Tuning an antibody against an SCP2 domain

The target was an SCP2 domain-containing protein, possibly just one domain of it. Its binding site combined helical surface with neighboring strands and loops, mixing greasy side chains with several lysines.

Target sequence: MAVSSPKEFMETVLPGKLLPEKLAGLDLTLQFSITGEKGGEWVLIIKDNKAEIKAGTVENPKITLKMKDEDYLKLVNGELSGQKAFMSGKLKFKGDMNTGIKLQKLGII

Starting antibody Fv: VH: EVQLVESGGGLVQPGGSLRLSCAASGFIFKKYLIHWVRQAPGKGLEWVAAIWPDDGTTYYADSVKGRFTISADTSKNTAYLQMNSLRAEDTAVYYCSRMKGEGGGDVWGQGTLVTVSS VL: DIQMTQSPSSLSASVGDRVTITCRASQDIEDLLAWYQQKPGKAPKLLIYSADKLQSGVPSRFSGSRSGTDFTLTISSLQPEDFATYYCQQHFFGYLTFGQGTKVEIK

This is the structural model for those sequences.
């Protein structure tokens, strides 16, 4: 079932994707900056095979992702490829590229 | 006419610095990913760095991280590559290029030569 | 990192020959691959984008294809102006990696 908002994805869908066995080797803080009326700021913290998602901002995140709410919904609903979103400027990704690839495989981006 | 023109190349000693410019004309500069690609004499193409001029988001190849800085000035439609701590292996022709939204560098400058030698 | 393995490194061919050049990506990069032609002393010229789409102004004898992580550039009937070096480039998630290049020489 498709999600209807970034908040729904961050708070109800994404936690189920972050199983401990899939988090091995990840130690990072990811800042989501989703613009638009349904947007917001969320932080994903992965440490010790655990993940935490919370609203807000953090200083010096290892990775930052910026998208408009409409585009983020298309991304998480599988209607927009993350790589094509990057090439068209709809997804601004800042941080380590190898970690970004791992996050994509987890369905986070 | 869509155009990119590189400048600022030259001879520099190891450990030195040089700043390259990539002047753009004929298109909306801030809407495109701009990247630098270099080619050592007799060698293949190597990507160096990229920037989104609209918000300054940057990307770097591992070989230049910490030594090179890419930047852009949208008021001048110009991208820059600040190269510090230069090494002999940085000797190359440096091209700037514009990536189209579907992928692929569809506009290239003619390149500027950087020689790093004692 | 995504590695692009391009082959062959060089080939010799005659005008009129069918030429194929391949690139293999070390992981799935979808169709995010471009092909370029470069002549000595000149900047690269885009031929193919999105694996199989022909760039405007490029002759139709050039074509691209994809099978999984294997990508192929084909020149259906080699012309004198096609003797050049060819590069593939992946642009998967902000890391822009070129293949090593293939030099196409006159036989």
């Amino acid at each position: 079932m498709a999600v209807s908002s970034p908040k729904e994805f961050m708070e109800t869908v994404l936690p189920g994707k972050l199983l401990p066995e899939k988090l091995a080797g990840l130690d990072l803080t990811l800042q989501f900056s989703i613009t638009g009326e349904k947007g917001g700021e969320w932080v994903l913290i992965i440490k010790d095979n655990k993940a935490e998602i919370k609203a807000g901002t953090v200083e010096n995140p290892k990775i930052t992702l910026k998208m408009k709410d409409e585009d983020y919904l298309k991304l998480v609903n599988g209607e927009l490829s993350g790589q094509k979103a990057f090439m068209s400027g709809k997804l601004k990704f800042k941080g380590d590229m190898n970690t970004g690839i791992k996050l994509q495989k987890l369905g986070i981006i | 006419e869509v155009q990119l023109v590189e400048s600022g190349g030259g001879l520099v000693q190891p450990g030195g610095s040089l700043r390259l410019s990539c002047a753009a004309s004929g298109f909306i500069f801030k809407k495109y990913l701009i990247h630098w690609v270099r080619q050592a004499p007799g060698k293949g193409l190597e990507w160096v760095a990229a920037i989104w001029p609209d918000d300054g988001t940057t990307y770097y190849a591992d070989s230049v991280k910490g030594r090179f800085t890419i930047s852009a000035d949208t008021s001048k439609n110009t991208a820059y590559l600040q190269m510090n701590s230069l090494r002999a292996e940085d000797t190359a022709v440096y091209y700037c290029s514009r990536m189209k939204g579907e992928g692929g560098g569809d506009v290239w400058g003619q390149g500027t030569l950087v020689t790093v030698s004692s | 990192d995504i590695q692009m393995t391009q082959s062959p490194s060089s080939l010799s061919a005659s005008v009129g020959d069918r030429v194929t050049i391949t690139c293999r990506a070390s992981q799935d990069i979808e169709d995010l691959l471009a092909w370029y032609q470069q002549k000595p002393g000149k900047a690269p010229k885009l031929l193919i984008y999105s694996a199989d789409k022909l760039q405007s102004g490029v002759p139709s004898r050039f074509s691209g294809s994809r099978s999984g992580t294997d990508f192929t550039l084909t020149i259906s009937s080699l012309q004198p102006e096609d003797f050049a070096t060819y590069y593939c480039q992946q642009h998967f998630f902000g890391y822009l990696t070129f293949g090593q290049g293939t030099k196409v020489e006159i036989k």

All structures and outcomes here were computed, with no experiment behind them. Numbering runs sequentially along each chain, rather than following an antibody scheme.

The first step changed heavy-chain Thr57, in CDR-H2, to Tyr. The threonine only grazed the target's Phe93. Introduced into the starting design, the substitution produced a predicted gain in binding and became the current lead. The tyrosine lay along target Lys92, Phe93 and Lys94, probably helped by its longer reach to this strand.

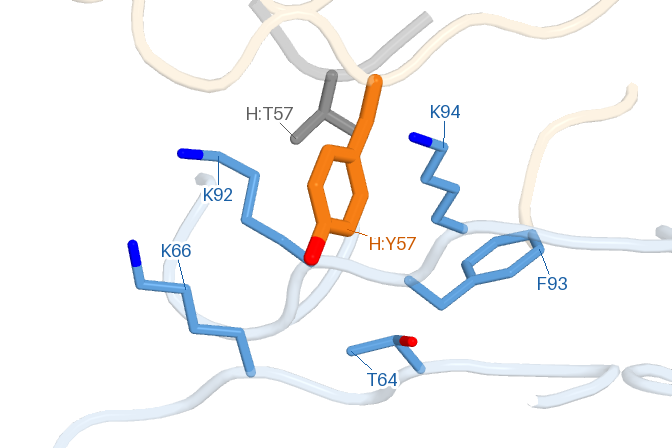
Heavy-chain Thr57 to Tyr near target Lys92, Phe93 and Lys94, with the old side chain gray, the new one orange and the target blue. Each close-up shows one of several predicted models, with close polar atoms joined by dashes; a bond that most other predictions lack is treated as absent in the text.

Next came heavy-chain Trp52 to Arg, replacing a CDR-H2 ring that rested against target Met87, Gly89 and Lys92. The variant behaved as a compromised binder in the model. Arginine hydrogen-bonded to the backbone of target Phe86, but heavy-chain Asp55 lost its salt bridge to target Lys92, and heavy-chain Tyr59 its hydrogen bond. A flexible, positive side chain was probably a poor stand-in for a broad ring beside a lysine.

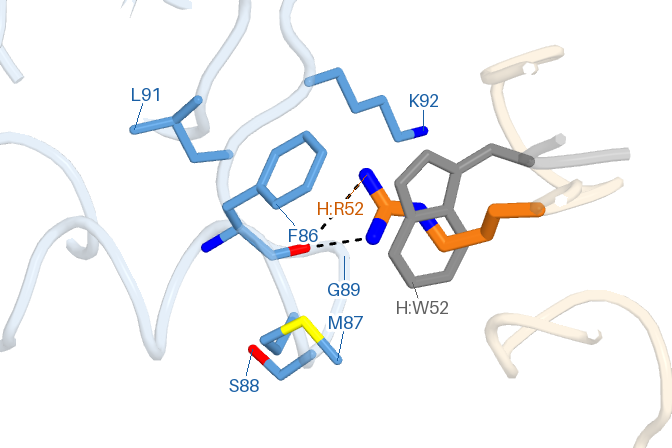
Heavy-chain Trp52 to Arg near target Phe86, Met87, Gly89 and Lys92.

Heavy-chain Tyr59, also in CDR-H2, was then changed to Phe. It had touched target Phe86 and Phe93 and hydrogen-bonded to the latter's backbone. Basically, this pushed predicted binding sharply downward. The ring still met target Phe86, but the hydrogen bond was gone, suggesting that the hydroxyl anchored this loop to the strand.

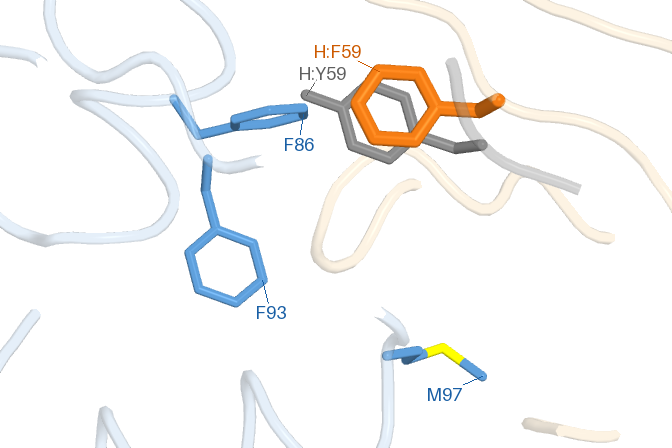
Heavy-chain Tyr59 to Phe near target Phe86, Phe93 and Met97.

Heavy-chain Glu102 to Asp altered a CDR-H3 residue with no lasting hold on the target. This variant was expected to bind about as well as the current lead, which stayed in place. Aspartate made no consistent contact either, so shortening the acid presumably mattered little.

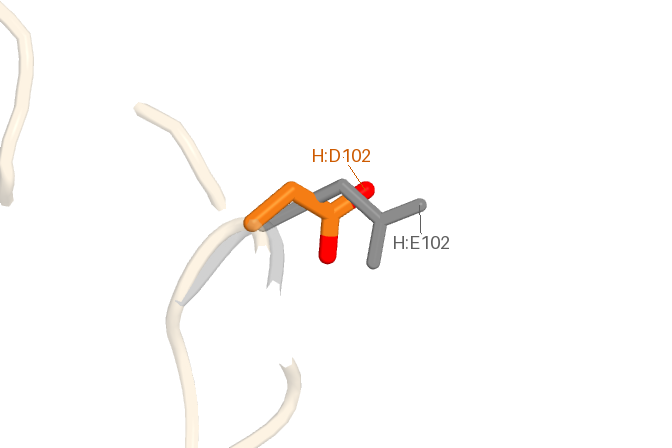
Heavy-chain Glu102 to Asp, with no target residue close enough to draw.

Heavy-chain Tyr57 to Asn replaced the ring lying along target Lys92, Phe93 and Lys94. The computed call was neutral, and tyrosine was kept. Asparagine touched target Lys94 and hydrogen-bonded to the backbone of target Phe93, although heavy-chain Asp55 lost its salt bridge. A well-placed amide could apparently make up for the ring.

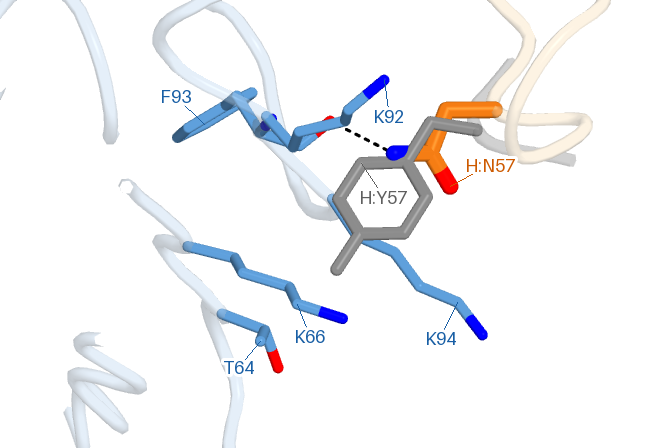
Heavy-chain Tyr57 to Asn near target Lys92, Phe93 and Lys94.

Heavy-chain Trp52 to Val revisited the contact with target Met87, Gly89 and Lys92. Under this substitution, predicted affinity fell steeply. The complex could not be modelled with confidence, so there were no reliable contacts to read. Valine, though hydrophobic, may have been too small to span the patch.

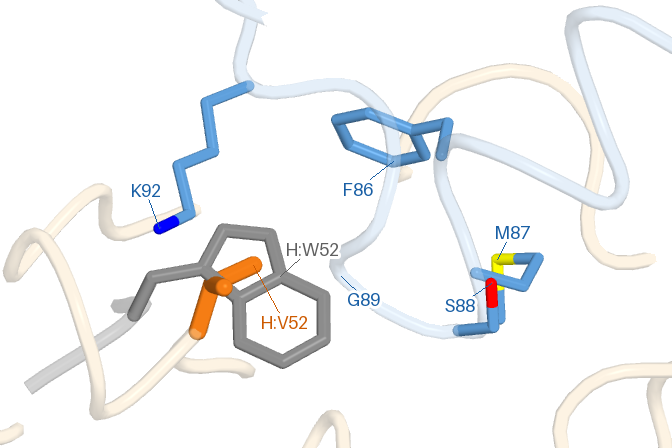
Heavy-chain Trp52 to Val near target Met87, Gly89 and Lys92.

Heavy-chain Tyr57 to His put a different ring in the position bordering target Lys92, Phe93 and Lys94. Introduced into the current lead, it produced a predicted loss in binding. Histidine only brushed target Phe93 and Lys94. It seemed to supply neither tyrosine's coverage nor asparagine's hydrogen bond, so aromatic character alone was not enough.

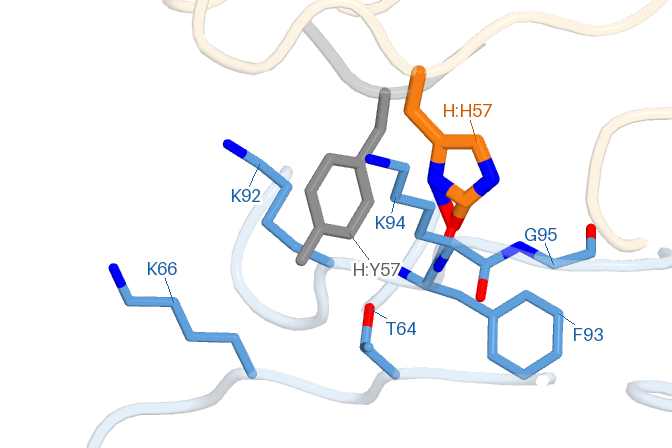
Heavy-chain Tyr57 to His near target Lys92, Phe93 and Lys94.

The next step was light-chain Phe92 to Met, in CDR-L3, where the ring sat against target Gln83 and Ile101. The variant behaved as an improved binder in the model and became the current lead. Methionine kept both contacts and added target Met97. Light-chain Tyr95 gained a hydrogen bond to the backbone of target Gly95 and a contact with target Asp96, while light-chain Glu30 lost its bond to target Ser81. The flexible side chain probably let the loop settle more snugly.

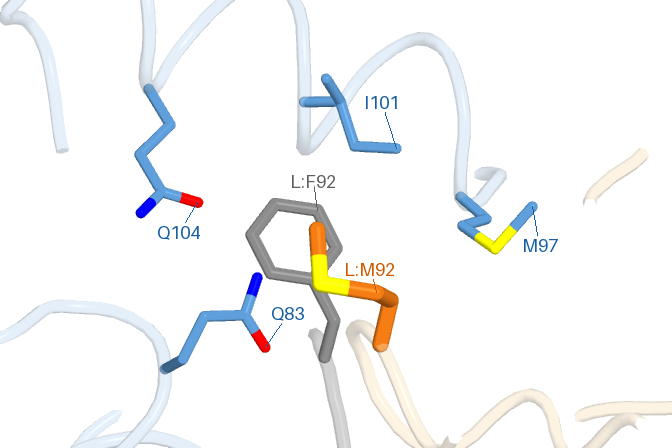
Light-chain Phe92 to Met near target Gln83, Met97 and Ile101.

Its neighbor, light-chain Phe93, was changed to Ala. The ring had nestled among target Gln83, Phe86, Phe93, Gly100, Ile101 and Ile109, with a backbone hydrogen bond to that glutamine. Basically, the substitution drove predicted binding far downward. Alanine kept the hydrogen bond but otherwise reached only target Ile101, likely leaving a hydrophobic pocket unfilled.

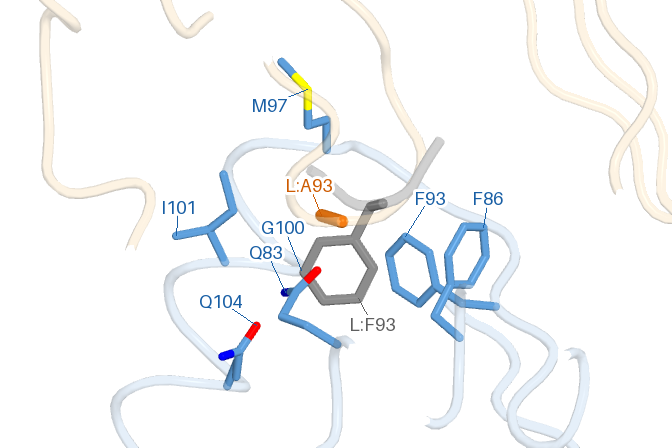
Light-chain Phe93 to Ala near target Gln83, Phe86, Gly100 and Ile101.

Light-chain Gly94 to Asp added a side chain where CDR-L3 had just skimmed target Phe86. This variant was expected to bind much less tightly than the current lead. Aspartate pressed against that phenylalanine, while light-chain Met92 lost target Met97 and Ile101, and light-chain Tyr95 lost its hydrogen bond. The side chain probably displaced the loop while putting a charge on a greasy surface.

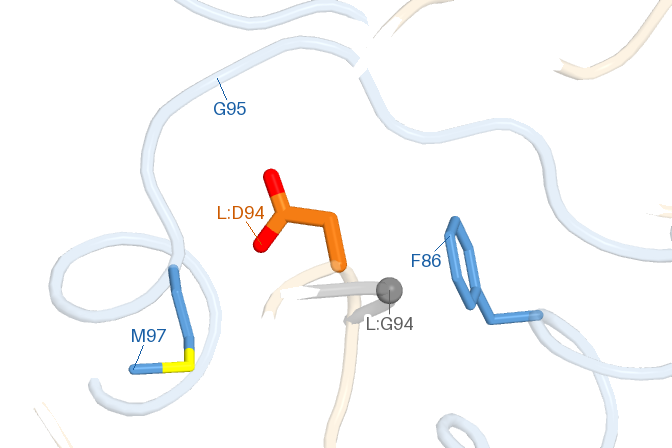
Light-chain Gly94 to Asp near target Phe86, Gly95 and Met97.

Light-chain Phe93 to Tyr added a hydroxyl to the ring in the pocket lined by target Phe86, Phe93, Ile101 and Ile109. The computed call was unfavorable. Tyrosine hydrogen-bonded to target Gln104 but lost target Phe93 and Ile101, and light-chain Tyr95 let go of target Gly95 and Asp96. Accommodating the hydroxyl seemed to cost more than its bond repaid.

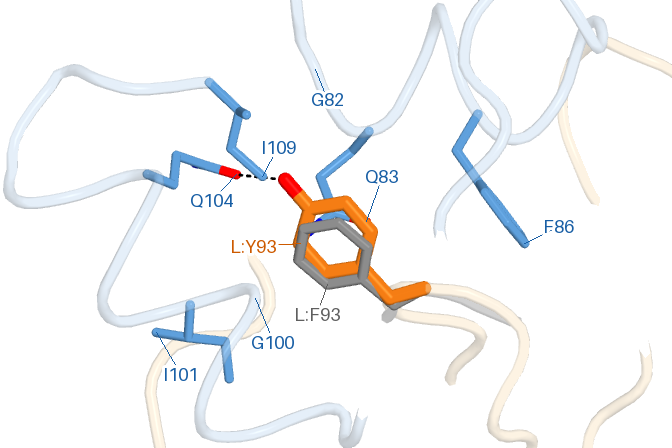
Light-chain Phe93 to Tyr near target Phe86, Ile101, Gln104 and Ile109.

Light-chain Gly94 to Trp put a large ring where glycine had lightly touched target Phe86. Under this substitution, predicted affinity moved downward. Tryptophan reached target Phe86, Phe93, Met97, Gly100 and Ile101, but light-chain Met92 lost its hold on target Met97 and Ile101. The new contacts apparently came at a neighbor's expense.

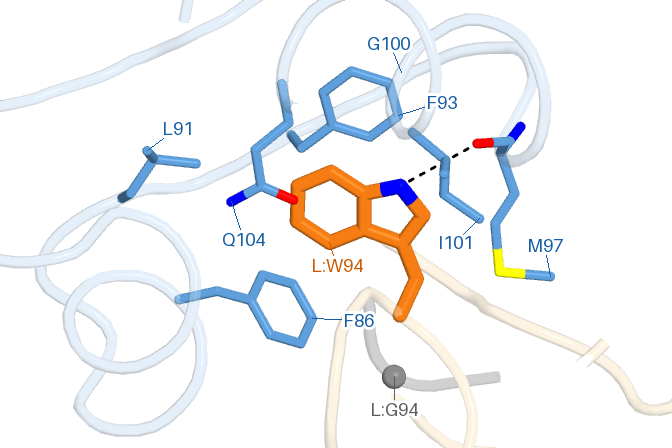
Light-chain Gly94 to Trp near target Phe86, Phe93, Met97 and Ile101.

Heavy-chain Tyr59 to Phe was then repeated, now with light-chain Met92 present. The tyrosine still touched target Phe86 and hydrogen-bonded to the backbone of target Phe93. Introduced into this lead, the substitution produced a predicted loss in binding, though a milder one than before. Only the ring contact survived, again pointing to the hydroxyl.

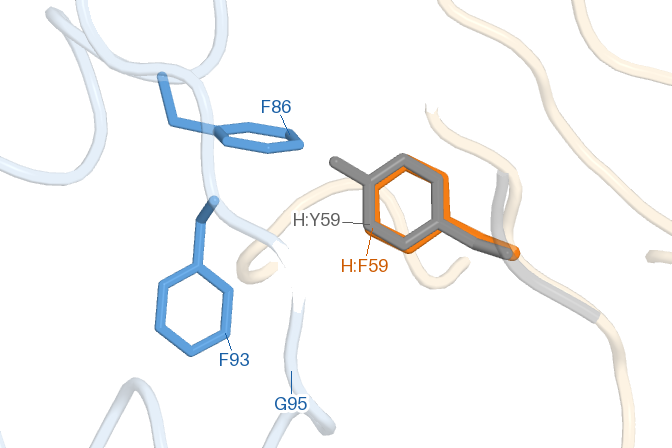
Heavy-chain Tyr59 to Phe near target Phe86, Phe93 and Gly95.

Heavy-chain Tyr57 to Ser shrank the residue covering target Lys92, Phe93 and Lys94. The variant behaved as a badly compromised binder in the model. Serine scarcely reached target Lys94, and heavy-chain Asp55 lost its salt bridges to target Lys66 and Lys92. Serine was probably too short to grip the strand as tyrosine or asparagine had.

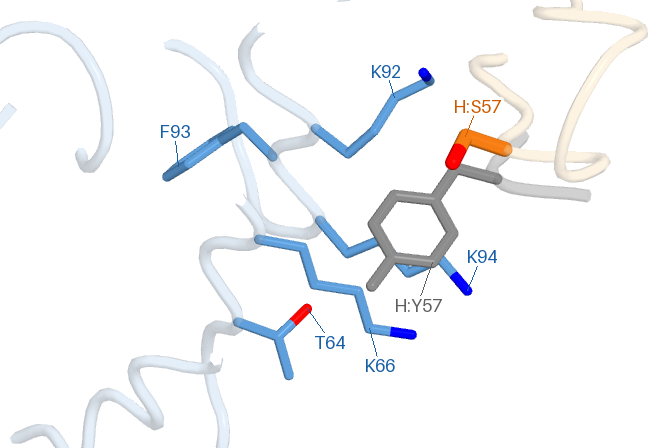
Heavy-chain Tyr57 to Ser near target Lys66, Lys92, Phe93 and Lys94.

Heavy-chain Trp52 to Gly removed the side chain that by now spanned target Phe86, Met87, Gly89 and Lys92. Basically, this sent predicted binding steeply downward. Glycine made no stable contact, and heavy-chain Asp55 lost its salt bridges. The tryptophan likely both covered the patch and helped position the surrounding loop.

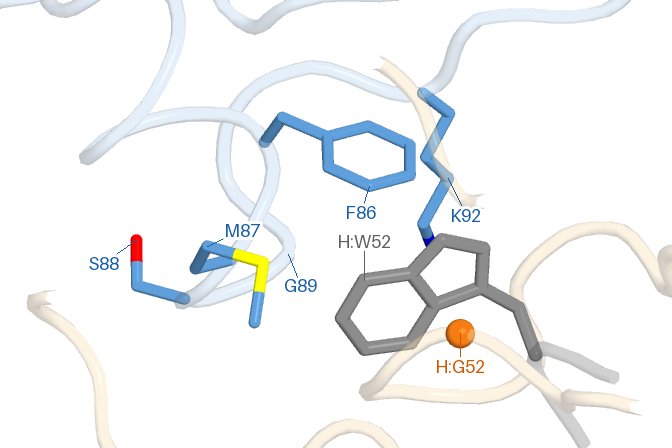
Heavy-chain Trp52 to Gly near target Phe86, Met87, Gly89 and Lys92.

Light-chain Gly94 to Leu returned to the glycine skimming target Phe86. This variant was expected to bind less tightly than the current lead. Leucine met target Phe86, Phe93, Met97 and Ile101, but light-chain Met92 and the framework's light-chain Ile2 both lost target Met97. Every replacement tried here broke that methionine pairing, suggesting that the loop needed glycine's small size or backbone freedom.

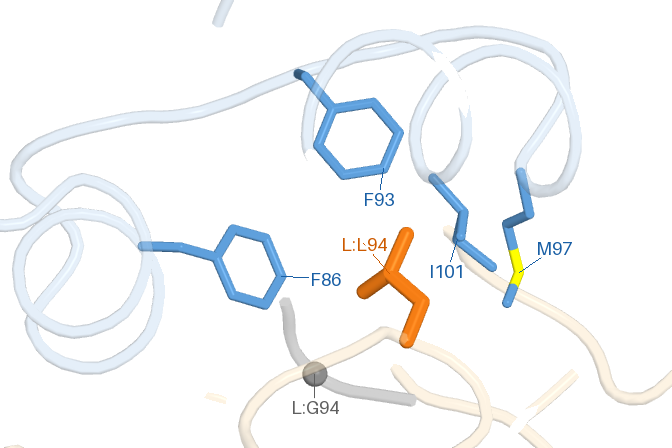
Light-chain Gly94 to Leu near target Phe86, Phe93, Met97 and Ile101, with the old binder laid onto the new pose.

The best design overall carried heavy-chain Thr57 to Tyr and light-chain Phe92 to Met. It was predicted to bind far better than the starting antibody, with moderate confidence in the modelled interface.

Final sequence: VH: EVQLVESGGGLVQPGGSLRLSCAASGFIFKKYLIHWVRQAPGKGLEWVAAIWPDDGYTYYADSVKGRFTISADTSKNTAYLQMNSLRAEDTAVYYCSRMKGEGGGDVWGQGTLVTVSS VL: DIQMTQSPSSLSASVGDRVTITCRASQDIEDLLAWYQQKPGKAPKLLIYSADKLQSGVPSRFSGSRSGTDFTLTISSLQPEDFATYYCQQHMFGYLTFGQGTKVEIK

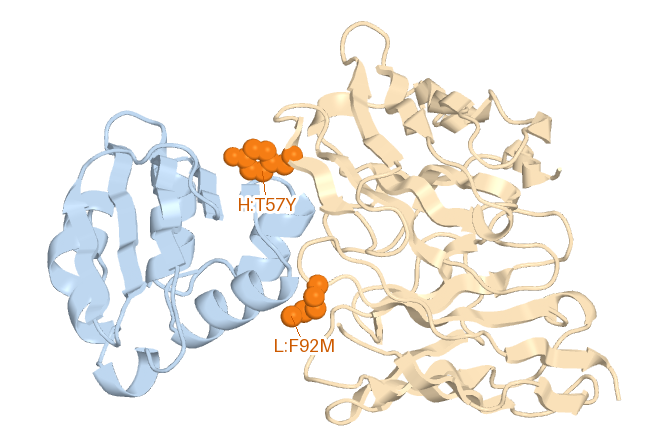
The whole final complex, with the target pale blue, the binder pale orange and the side chains that differ from the start as orange spheres.

On the hydrophobic part of this target, the predictions favored Phe at light-chain 93 to fill the pocket around target Phe86, Ile101 and Ile109, flexible Met at light-chain 92 to reach target Met97, and Gly at light-chain 94. Along the target's strand, they favored Trp at heavy-chain 52 beside target Met87 and Lys92, Tyr at heavy-chain 59 for its backbone hydrogen bond, and Tyr or Asn at heavy-chain 57. Heavy-chain Asp54 and Asp55 paired with the target's lysines, though neither was substituted.

The predictions argued against shrinking heavy-chain Trp52 or making it positive, removing the hydroxyl from heavy-chain Tyr59, and using Thr, His or Ser at heavy-chain 57. They also disfavored emptying the pocket, adding a hydroxyl to the ring inside it, or giving light-chain Gly94 a side chain. Extra contacts were a poor trade when neighboring residues lost their grip.